Mutating a Helical Minibinder Against BAX

The target was the apoptosis regulator BAX.

Target sequence: MDGSGEQLGSGGPTSSEQIMKTGAFLLQGFIQDRAGRMAGETPELTLEQPPQDASTKKLSECLRRIGDELDSNMELQRMIADVDTDSPREVFFRVAADMFADGNFNWGRVVALFYFASKLVLKALCTKVPELIRTIMGWTLDFLRERLLVWIQDQGGWEGLLSYFGTPTWQTVTIFVAGVLTASLTIWKKMG

Starting binder sequence: PDLDDDFFEVLRRARKGGNGDGGDVTRDFLLRVLMLFLVVKADKVLKRIRDEGERDFFRDEFEP

Predicted complex (target, then binder):
């Protein structure tokens, strides 16, 4: 057979391949931007081919803004600094799994995942293990593919995040926090 | 409210504890608190950016 291949011309925003490709670009750019601020660290990431897609460019800018705002929260940074990095893979997947443990998905949690991955990258850079950058990106993309892909497809791909910014919606997002706190406090009380 | 210095002291002591059950449970608790705080803050930031998008919509009408 002469190259008729698996090349489906779809490439639409809800295709698994496109969602993962765009997700990898967004994650890579987000991590690269945050790592580059730390004494000029320049990980070997492929930024030479930015998509000319205006949507993806706008998403990258939004993510960067979100990262800057989260970085300005000193209480959050103190909590992150206390994270034990002896087992970064275990820490990453435990936090990631907990973010989605109640089966509820939203863009805030997706962004929180990307941000946490970037903070683990920064910790890896501080311990002079730059090879962890690609590894942490891989963990994040694996989690994205395994746990988030279907939900993101249901949102219309990454364009669902842009729609979130362009369309006001009234929804409550606090039920997850209450449930997790209640369970954690119950366990804590049993220990005391 | 007991969420002041006593709460943080308990968290710090439990983090330093080498107790198998006690230490692991406390570390899991700290990671879960971090996760919750991060998720809540990320959601608030997204909502703020969305609200600014609505203002940018009005600004496009006022600004050339």
């Amino acid at each position: 057979m002469d190259g008729s291949g698996e090349q489906l011309g779809s490439g639409g925003p809800t295709s698994s391949e496109q969602i993962m490709k765009t997700g990898a670009f967004l994650l890579q750019g987000f991590i690269q931007d945050r790592a580059g601020r730390m004494a000029g660290e320049t990980p070997e990431l492929t930024l030479e081919q930015p998509p000319q897609d205006a949507s993806t460019k706008k998403l990258s800018e939004c993510l960067r803004r979100i990262g800057d705002e989260l970085d300005s929260n000193m209480e959050l940074q103190r909590m992150i600094a206390d994270v034990d990095t002896d087992s970064p893979r275990e820490v990453f997947f435990r936090v990631a799994a907990d973010m989605f443990a109640d089966g509820n998905f939203n863009w805030g949690r997706v962004v929180a995942l990307f941000y946490f991955a970037s903070k683990l990258v920064l910790k890896a850079l501080c311990t002079k293990v730059p090879e962890l950058i690609r590894t942490i990106m891989g963990w994040t993309l694996d989690f994205l593919r395994e746990r988030l892909l279907v939900w993101i497809q249901d949102q219309g791909g990454w364009e669902g995040l842009l729609s979130y910014f362009g369309t006001p919606t009234w929804q409550t997002v606090t039920i997850f926090v209450a449930g997790v706190l209640t369970a954690s406090l119950t366990i804590w009380k049993k220990m005391g | 409210p007991d969420l002041d210095d006593d709460f943080f002291e308990v968290l710090r002591r439990a983090r330093k504890g080498g107790n198998g059950d006690g230490g692991d449970v406390t570390r899991d608790f700290l990671l879960r608190v971090l996760m919750l705080f991060l998720v809540v803050k990320a959601d608030k930031v997204l909502k703020r950016i969305r609200d600014e998008g609505e203002r940018d919509f009005f600004r496009d009408e006022f600004e050339p």

All structures and binding outcomes described here were computed predictions, and none was measured in an assay.

The first step made L11F/K47E in the starting binder. L11, in its first helix, had no steady contact with BAX, and K47, in its second, only grazed the target's Y164. The variant ranked better and became the baseline. The pose shifted and F11 settled against BAX M79, D82 and V83, while E47 stayed marginal. The larger ring probably reached surface that leucine could not, although the two mutations were not tested separately.

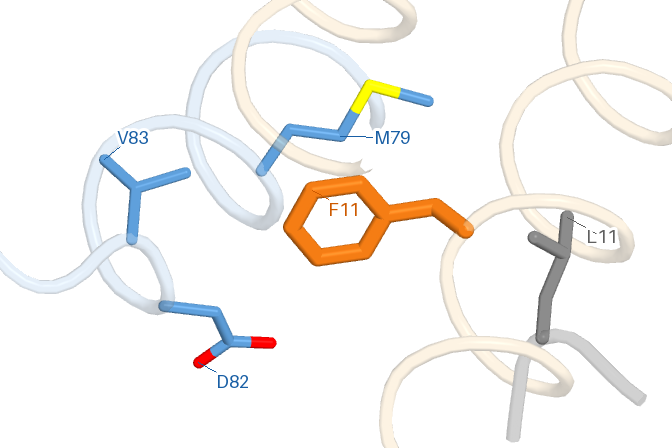
L11F beside BAX M79, D82 and V83, with the old binder overlaid on the new pose, the old side chain gray, the new one orange and target residues blue. Throughout, dashed lines are the polar contacts of just the one model drawn; the text counts only contacts that most of the models share.

Step two tried V39W/A42F/D43H in the second helix. V39 had touched the target's R109, A42 had sat against G108 and A112, and D43 had brushed N106, G108 and R109. The variant scored far below the baseline, and the model could not place it reliably. A helix lying so close to a glycine and an alanine plausibly had no room for large rings.

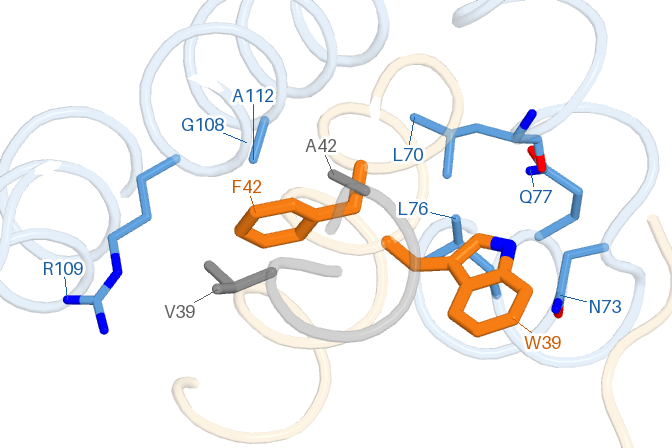
A42F and V39W overlaid on the earlier pose, near BAX G108, R109 and A112.

Next came R15Y/L46F/R48Y. R15 had hydrogen-bonded to the backbone of BAX D82, L46 had nestled against I66, W107 and Y164, and R48 had formed a salt bridge with E69 while lying near R65. These mutations were expected to hurt greatly, and no dependable complex emerged. Losing the arginine interactions or forcing a rigid ring into the leucine's site could each have been responsible.

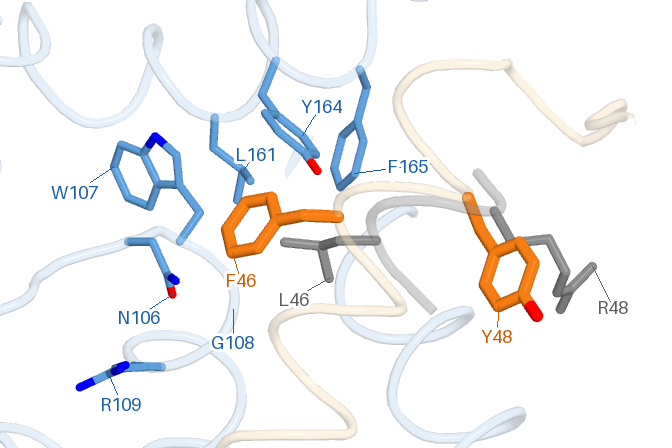
L46F and R48Y overlaid on the earlier pose, near BAX W107, L161, Y164 and F165.

Step four introduced D28K/G53D. D28 had formed a salt bridge with the target's R94, whereas G53 had made no lasting contact. By the model, this variant was more likely to bind, and it became the baseline. D53 formed a salt bridge with BAX R65 and touched Y164, and the binder's R27 paired with D84. K28 still lay against R94, now as a like charge. The new bridges may have outweighed that repulsion, so the result did not show that lysine itself was favored.

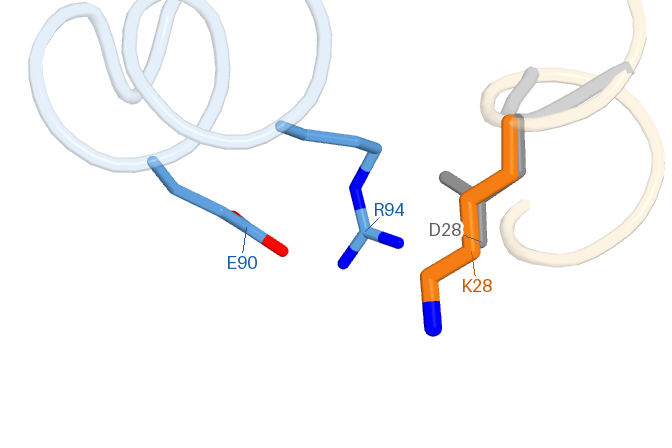
D28K beside BAX E90 and R94, with the old binder overlaid on the new pose.

In step five, the mutations were F7W/R15H/R50T. F7 had rested on BAX V177, R15 had only skimmed D82, and R50 had hydrogen-bonded to the backbone of L161 and S163. The variant ranked worse. Neither W7 nor T50 held a steady contact, and the pose shifted, taking the binder's F11 away from the target's M79 and D82. Threonine was probably too short to replace the arginine's hydrogen bonds, and tryptophan may have fitted poorly beside V177.

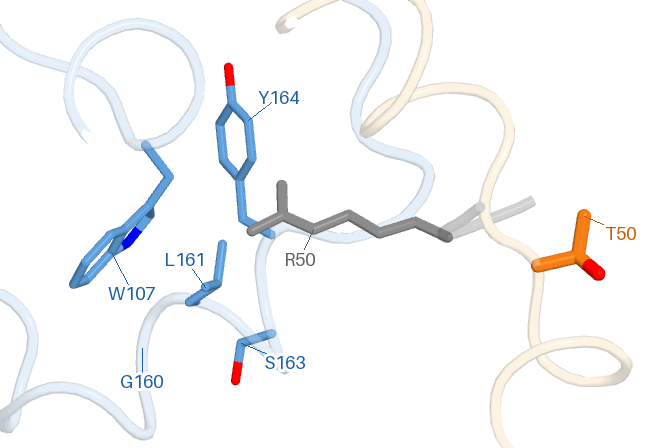
R50T near BAX L161, S163 and Y164.

Step six combined L30A/K41R at two lightly engaged positions: L30 had grazed the target's V83, and K41 its L70 and N73. The pair scored below the baseline. A30 lost its slight contact and R41 added nothing, while the binder's F11 came away from BAX V83 and its R27 lost contacts with D84. L30 may have supported these neighbors, but the mutated residues' own contacts explained little.

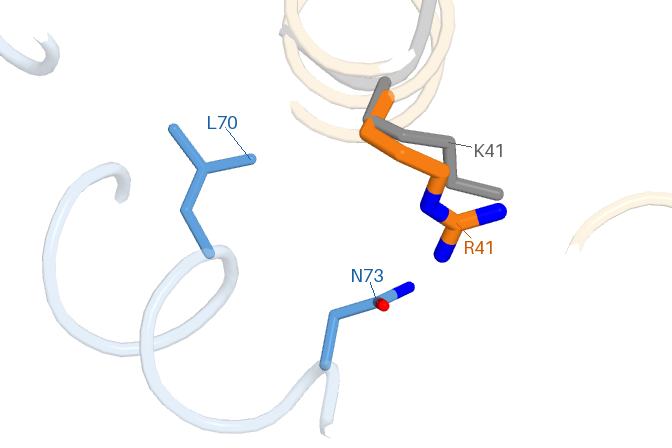
K41R beside BAX L70 and N73.

The seventh step was V33R/L38F. V33 had only brushed BAX L181, while L38 had been enclosed by L70, L76, A112, Y115 and F116. The model judged the variant far less likely to bind and found no convincing placement. Phenylalanine may have overfilled the hydrophobic pocket, or arginine may have brought an unpaired charge to a nonpolar surface.

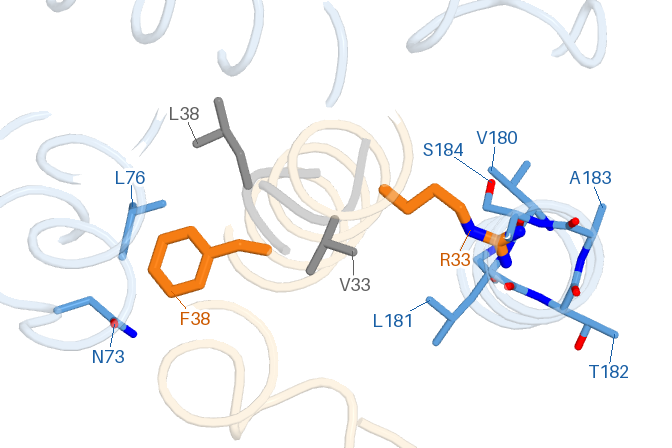
L38F and V33R overlaid on the earlier pose, near BAX L76, V180 and L181.

Step eight enlarged two side chains through A14V/V45I. A14 had lain against the target's W188, and V45 against I66 and E69. The change was expected to hurt. Both replacements kept those partners, and I45 also reached L70, but the binder's R50 lost its hydrogen bond to BAX L161 and its D53 left R65 and Y164. Added bulk seemed to have bought a local contact at the expense of interactions farther along the helix.

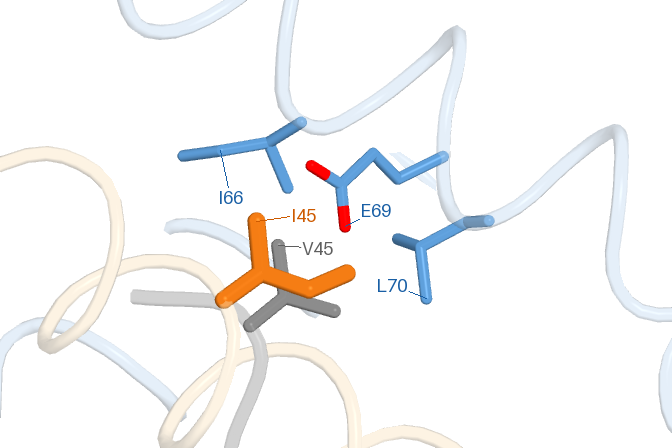
V45I against BAX I66, E69 and L70.

Step nine tested L38V/E54Y. L38 had filled the BAX pocket bounded by L70, L76, A112, Y115 and F116, and E54 had lain just within reach of Y164. The variant ranked about level with the baseline and was not kept. V38 retained only L76 and A112, while Y54 leaned on Y164 and the binder's D53 lost its bridge to R65. The pocket evidently tolerated a smaller aliphatic residue, though the tyrosine's gain may have masked a cost.

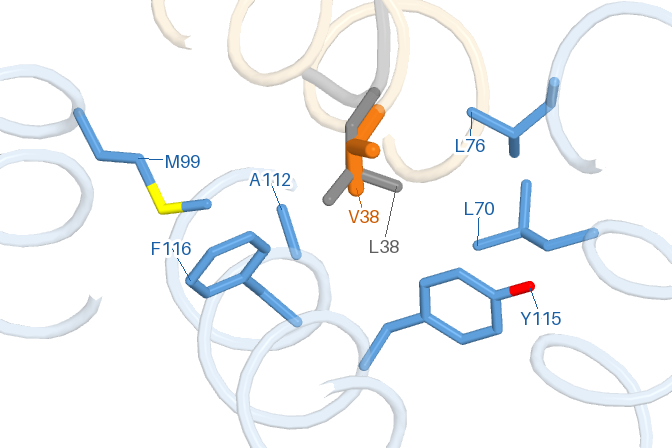
L38V among BAX L70, L76, A112, Y115 and F116.

F29S/D43A/I49K followed. F29 had covered the target's S184, L185 and W188, D43 had hydrogen-bonded to T169 and touched V173, and I49 had lain against R65 and I66. This design ranked far worse, with no trustworthy bound arrangement. It removed an aromatic surface and a hydrogen bond while placing a positive charge near BAX R65, and any of these could have contributed.

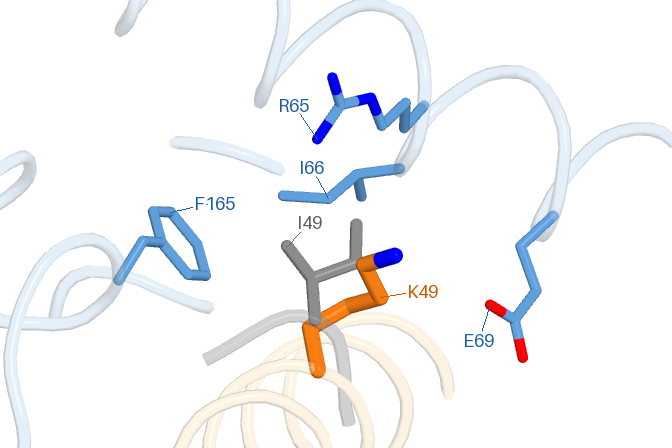
I49K near BAX R65, I66 and E69.

Step eleven made R15K/F37Y. R15 had been in slight contact with BAX D82, and F37 had spread across N73, E75, L76 and M79. The mutations were expected to make little difference, and the baseline stayed. K15 rested against D82, and Y37 kept the phenylalanine's partners. This partly polar patch probably accommodated the extra hydroxyl without rewarding it.

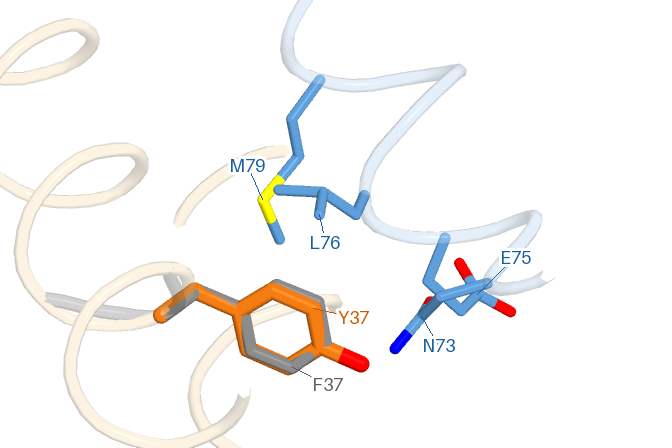
F37Y against BAX N73, E75, L76 and M79.

In step twelve, F7D/F29L replaced two aromatic residues. F7 had touched the target's V177, and F29 its S184, L185 and W188. By the model, binding became less likely. Neither replacement kept a steady contact, and as the pose shifted the binder's F8 left BAX E75 and M79. Aspartate was probably a poor partner for valine, and leucine may have lacked the reach and flat face of the ring at position 29.

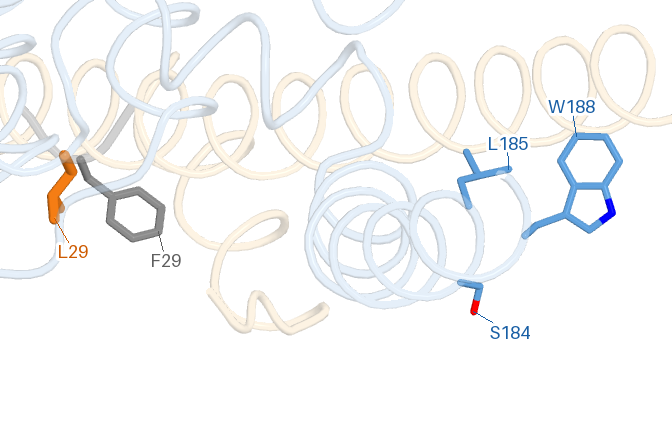
F29L near BAX S184, L185 and W188.

Step thirteen paired L36D/A42L. L36 had been set among BAX F176, V177, V180 and L181, and A42 had faced A112. The variant scored far below the baseline, and its position on the target was uncertain. Burying an aspartate among nonpolar side chains would be costly, and leucine may have crowded position 42, as was suspected of phenylalanine. Neither effect was isolated.

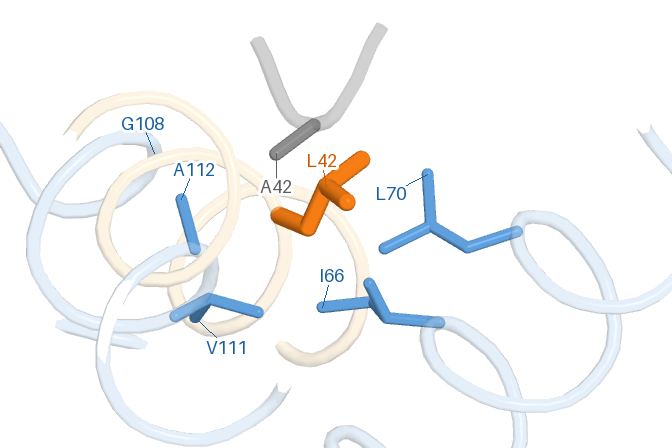
A42L overlaid on the earlier pose, near BAX G108, V111 and A112.

Step fourteen brought together F7L/F8I/L46M. F7 had contacted the target's V177, F8 had lain along E75, R78 and M79, and L46 had met I66, W107 and L161. The combination was expected to help and became the baseline. L7 reached L181 as well as V177, I8 kept E75 and M79, and M46 added Y164 to the leucine's partners. The binder's L3 also met BAX T174, although R50 lost its hydrogen bonds to the target backbone. Aliphatic residues may have seated the first helix more closely, and flexible methionine may have suited its site, but the credit belonged to the set.

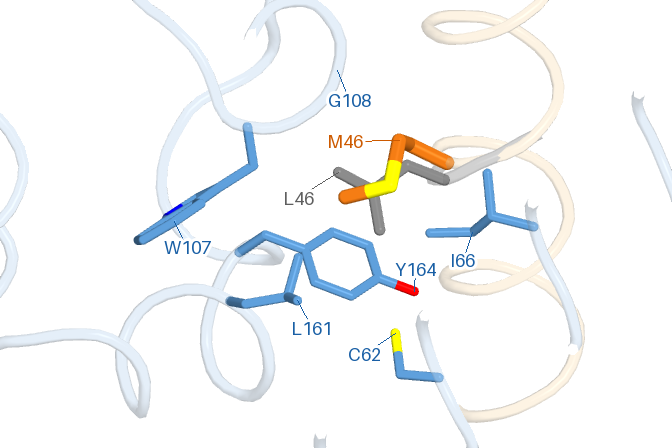
L46M among BAX I66, W107, L161 and Y164.

The mutations in step fifteen were D43Q/E54A. D43 had hydrogen-bonded to BAX T169 and touched V173, while E54 had no stable partner. The variant scored about the same and was set aside. Q43 lay against W170 instead, and A54 made no steady contact. The bond to T169 therefore seemed dispensable, at least when another contact replaced it.

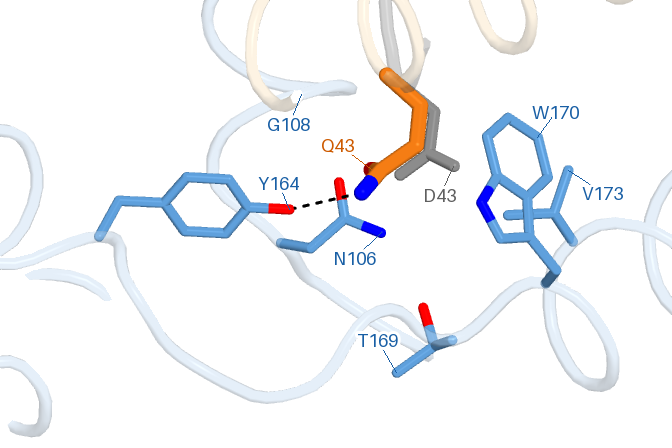
D43Q near BAX T169, W170 and V173.

Step sixteen examined I49M/R59F. I49 had rested against the target's R65 and I66, and R59 had formed no persistent contact. By the model, binding was about as likely as before, so the baseline was retained. M49 kept I66 but lost R65, and F59 found no partner. Keeping a nonpolar side chain against I66 was perhaps enough.

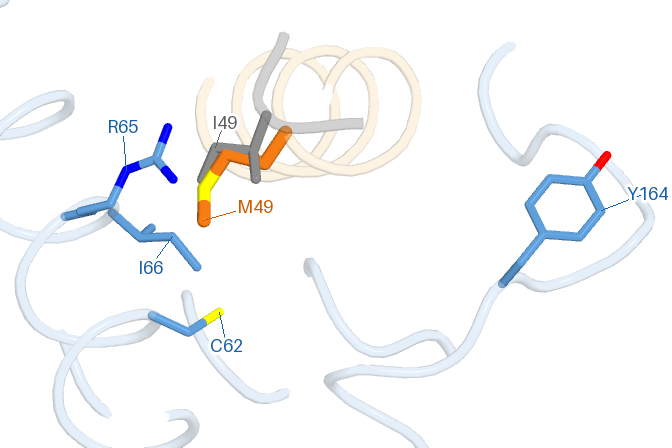
I49M near BAX R65 and I66.

Step seventeen applied K28Q/F37W/V45M. K28 had lain beside BAX R94, F37 across E75, L76 and M79, and V45 against I66 and E69. The variant ranked far worse. Q28 and M45 kept the same neighbors, but W37 lost E75, and the binder's L38 lost the target's L70 and M99. The larger residues at 37 and 45 may have lifted the helix from the pocket, outweighing any relief of charge repulsion at 28.

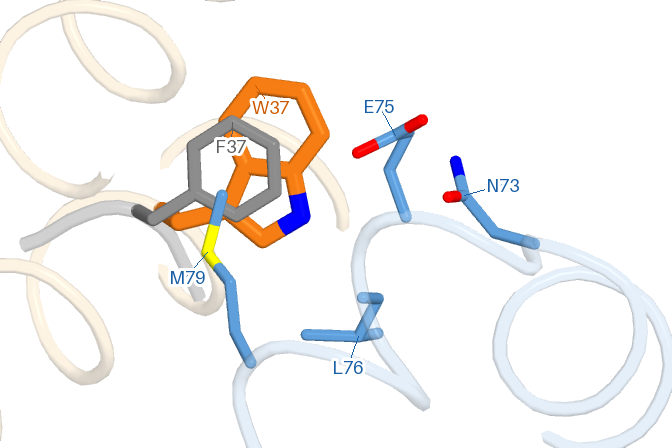
F37W near BAX E75, L76 and M79.

Step eighteen shortened two side chains with L3S/L7V. L3 had touched the target's T174 and V177, and L7 its V177 and L181. These mutations were expected to hurt, and they were not adopted. S3 had no steady contact, V7 only grazed BAX M79, and the binder's V10 and V40 lost L185 and V177, respectively. The leucines' length probably helped hold the binder against this target helix.

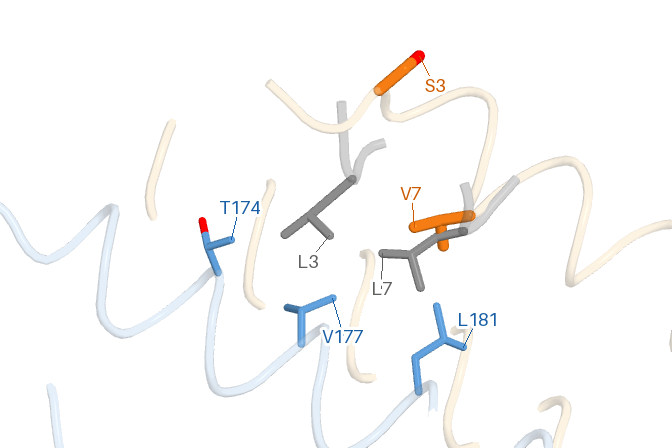
L7V and L3S near BAX T174, V177 and L181.

The best design overall was the baseline from step fourteen, carrying F7L/F8I/L11F/D28K/L46M/K47E/G53D. It ranked far better than the starting binder, and its interface was predicted with confidence.

Final binder sequence: PDLDDDLIEVFRRARKGGNGDGGDVTRKFLLRVLMLFLVVKADKVMERIRDEDERDFFRDEFEP

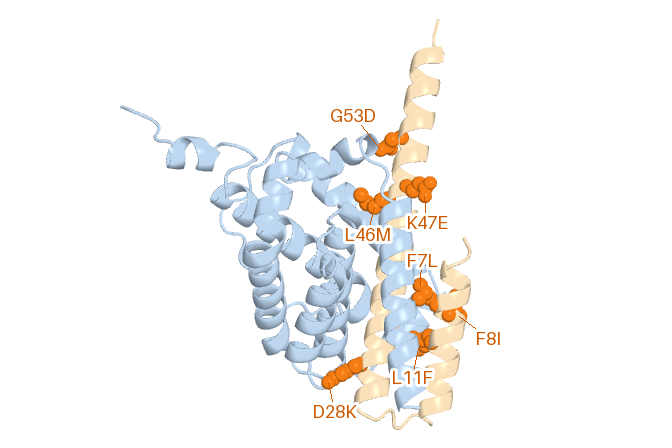
The final complex, with BAX pale blue, the binder pale orange and side chains that differ from the start shown as orange spheres.

The predictions favored a binder whose second helix laid nonpolar side chains along the target. Binder L31, L34 and M35 covered the region around BAX M79, V83, V95 and M99, and L38 entered the pocket of L70, L76, A112 and Y115, where valine was tolerated. Small residues were preferred nearby, with alanine at 42 facing BAX G108 and A112 and valine at 45 facing I66 and E69. Binder position 37 accepted phenylalanine or tyrosine, 46 suited methionine or leucine, and 49 accepted isoleucine or methionine.

The target's C-terminal helix offered another hydrophobic surface, where the predictions favored leucines at binder positions 3, 7 and 36 and phenylalanine at 29. F11 extended the interface over BAX M79 and V83. Around the edges, the modelled salt bridges joined binder R12, R15, R27, R32 and R48 to target E75, D82, D84, D98 and E69, respectively, and binder E52 and D53 to target R65.

The predictions argued against added bulk at binder positions 39, 42 and 45, phenylalanine at 38 or 46, tryptophan at 7 or 37, charge at 7, 33, 36 or 49, and smaller side chains at 3 or 29. Because every step combined mutations, these preferences remained inferences about individual positions.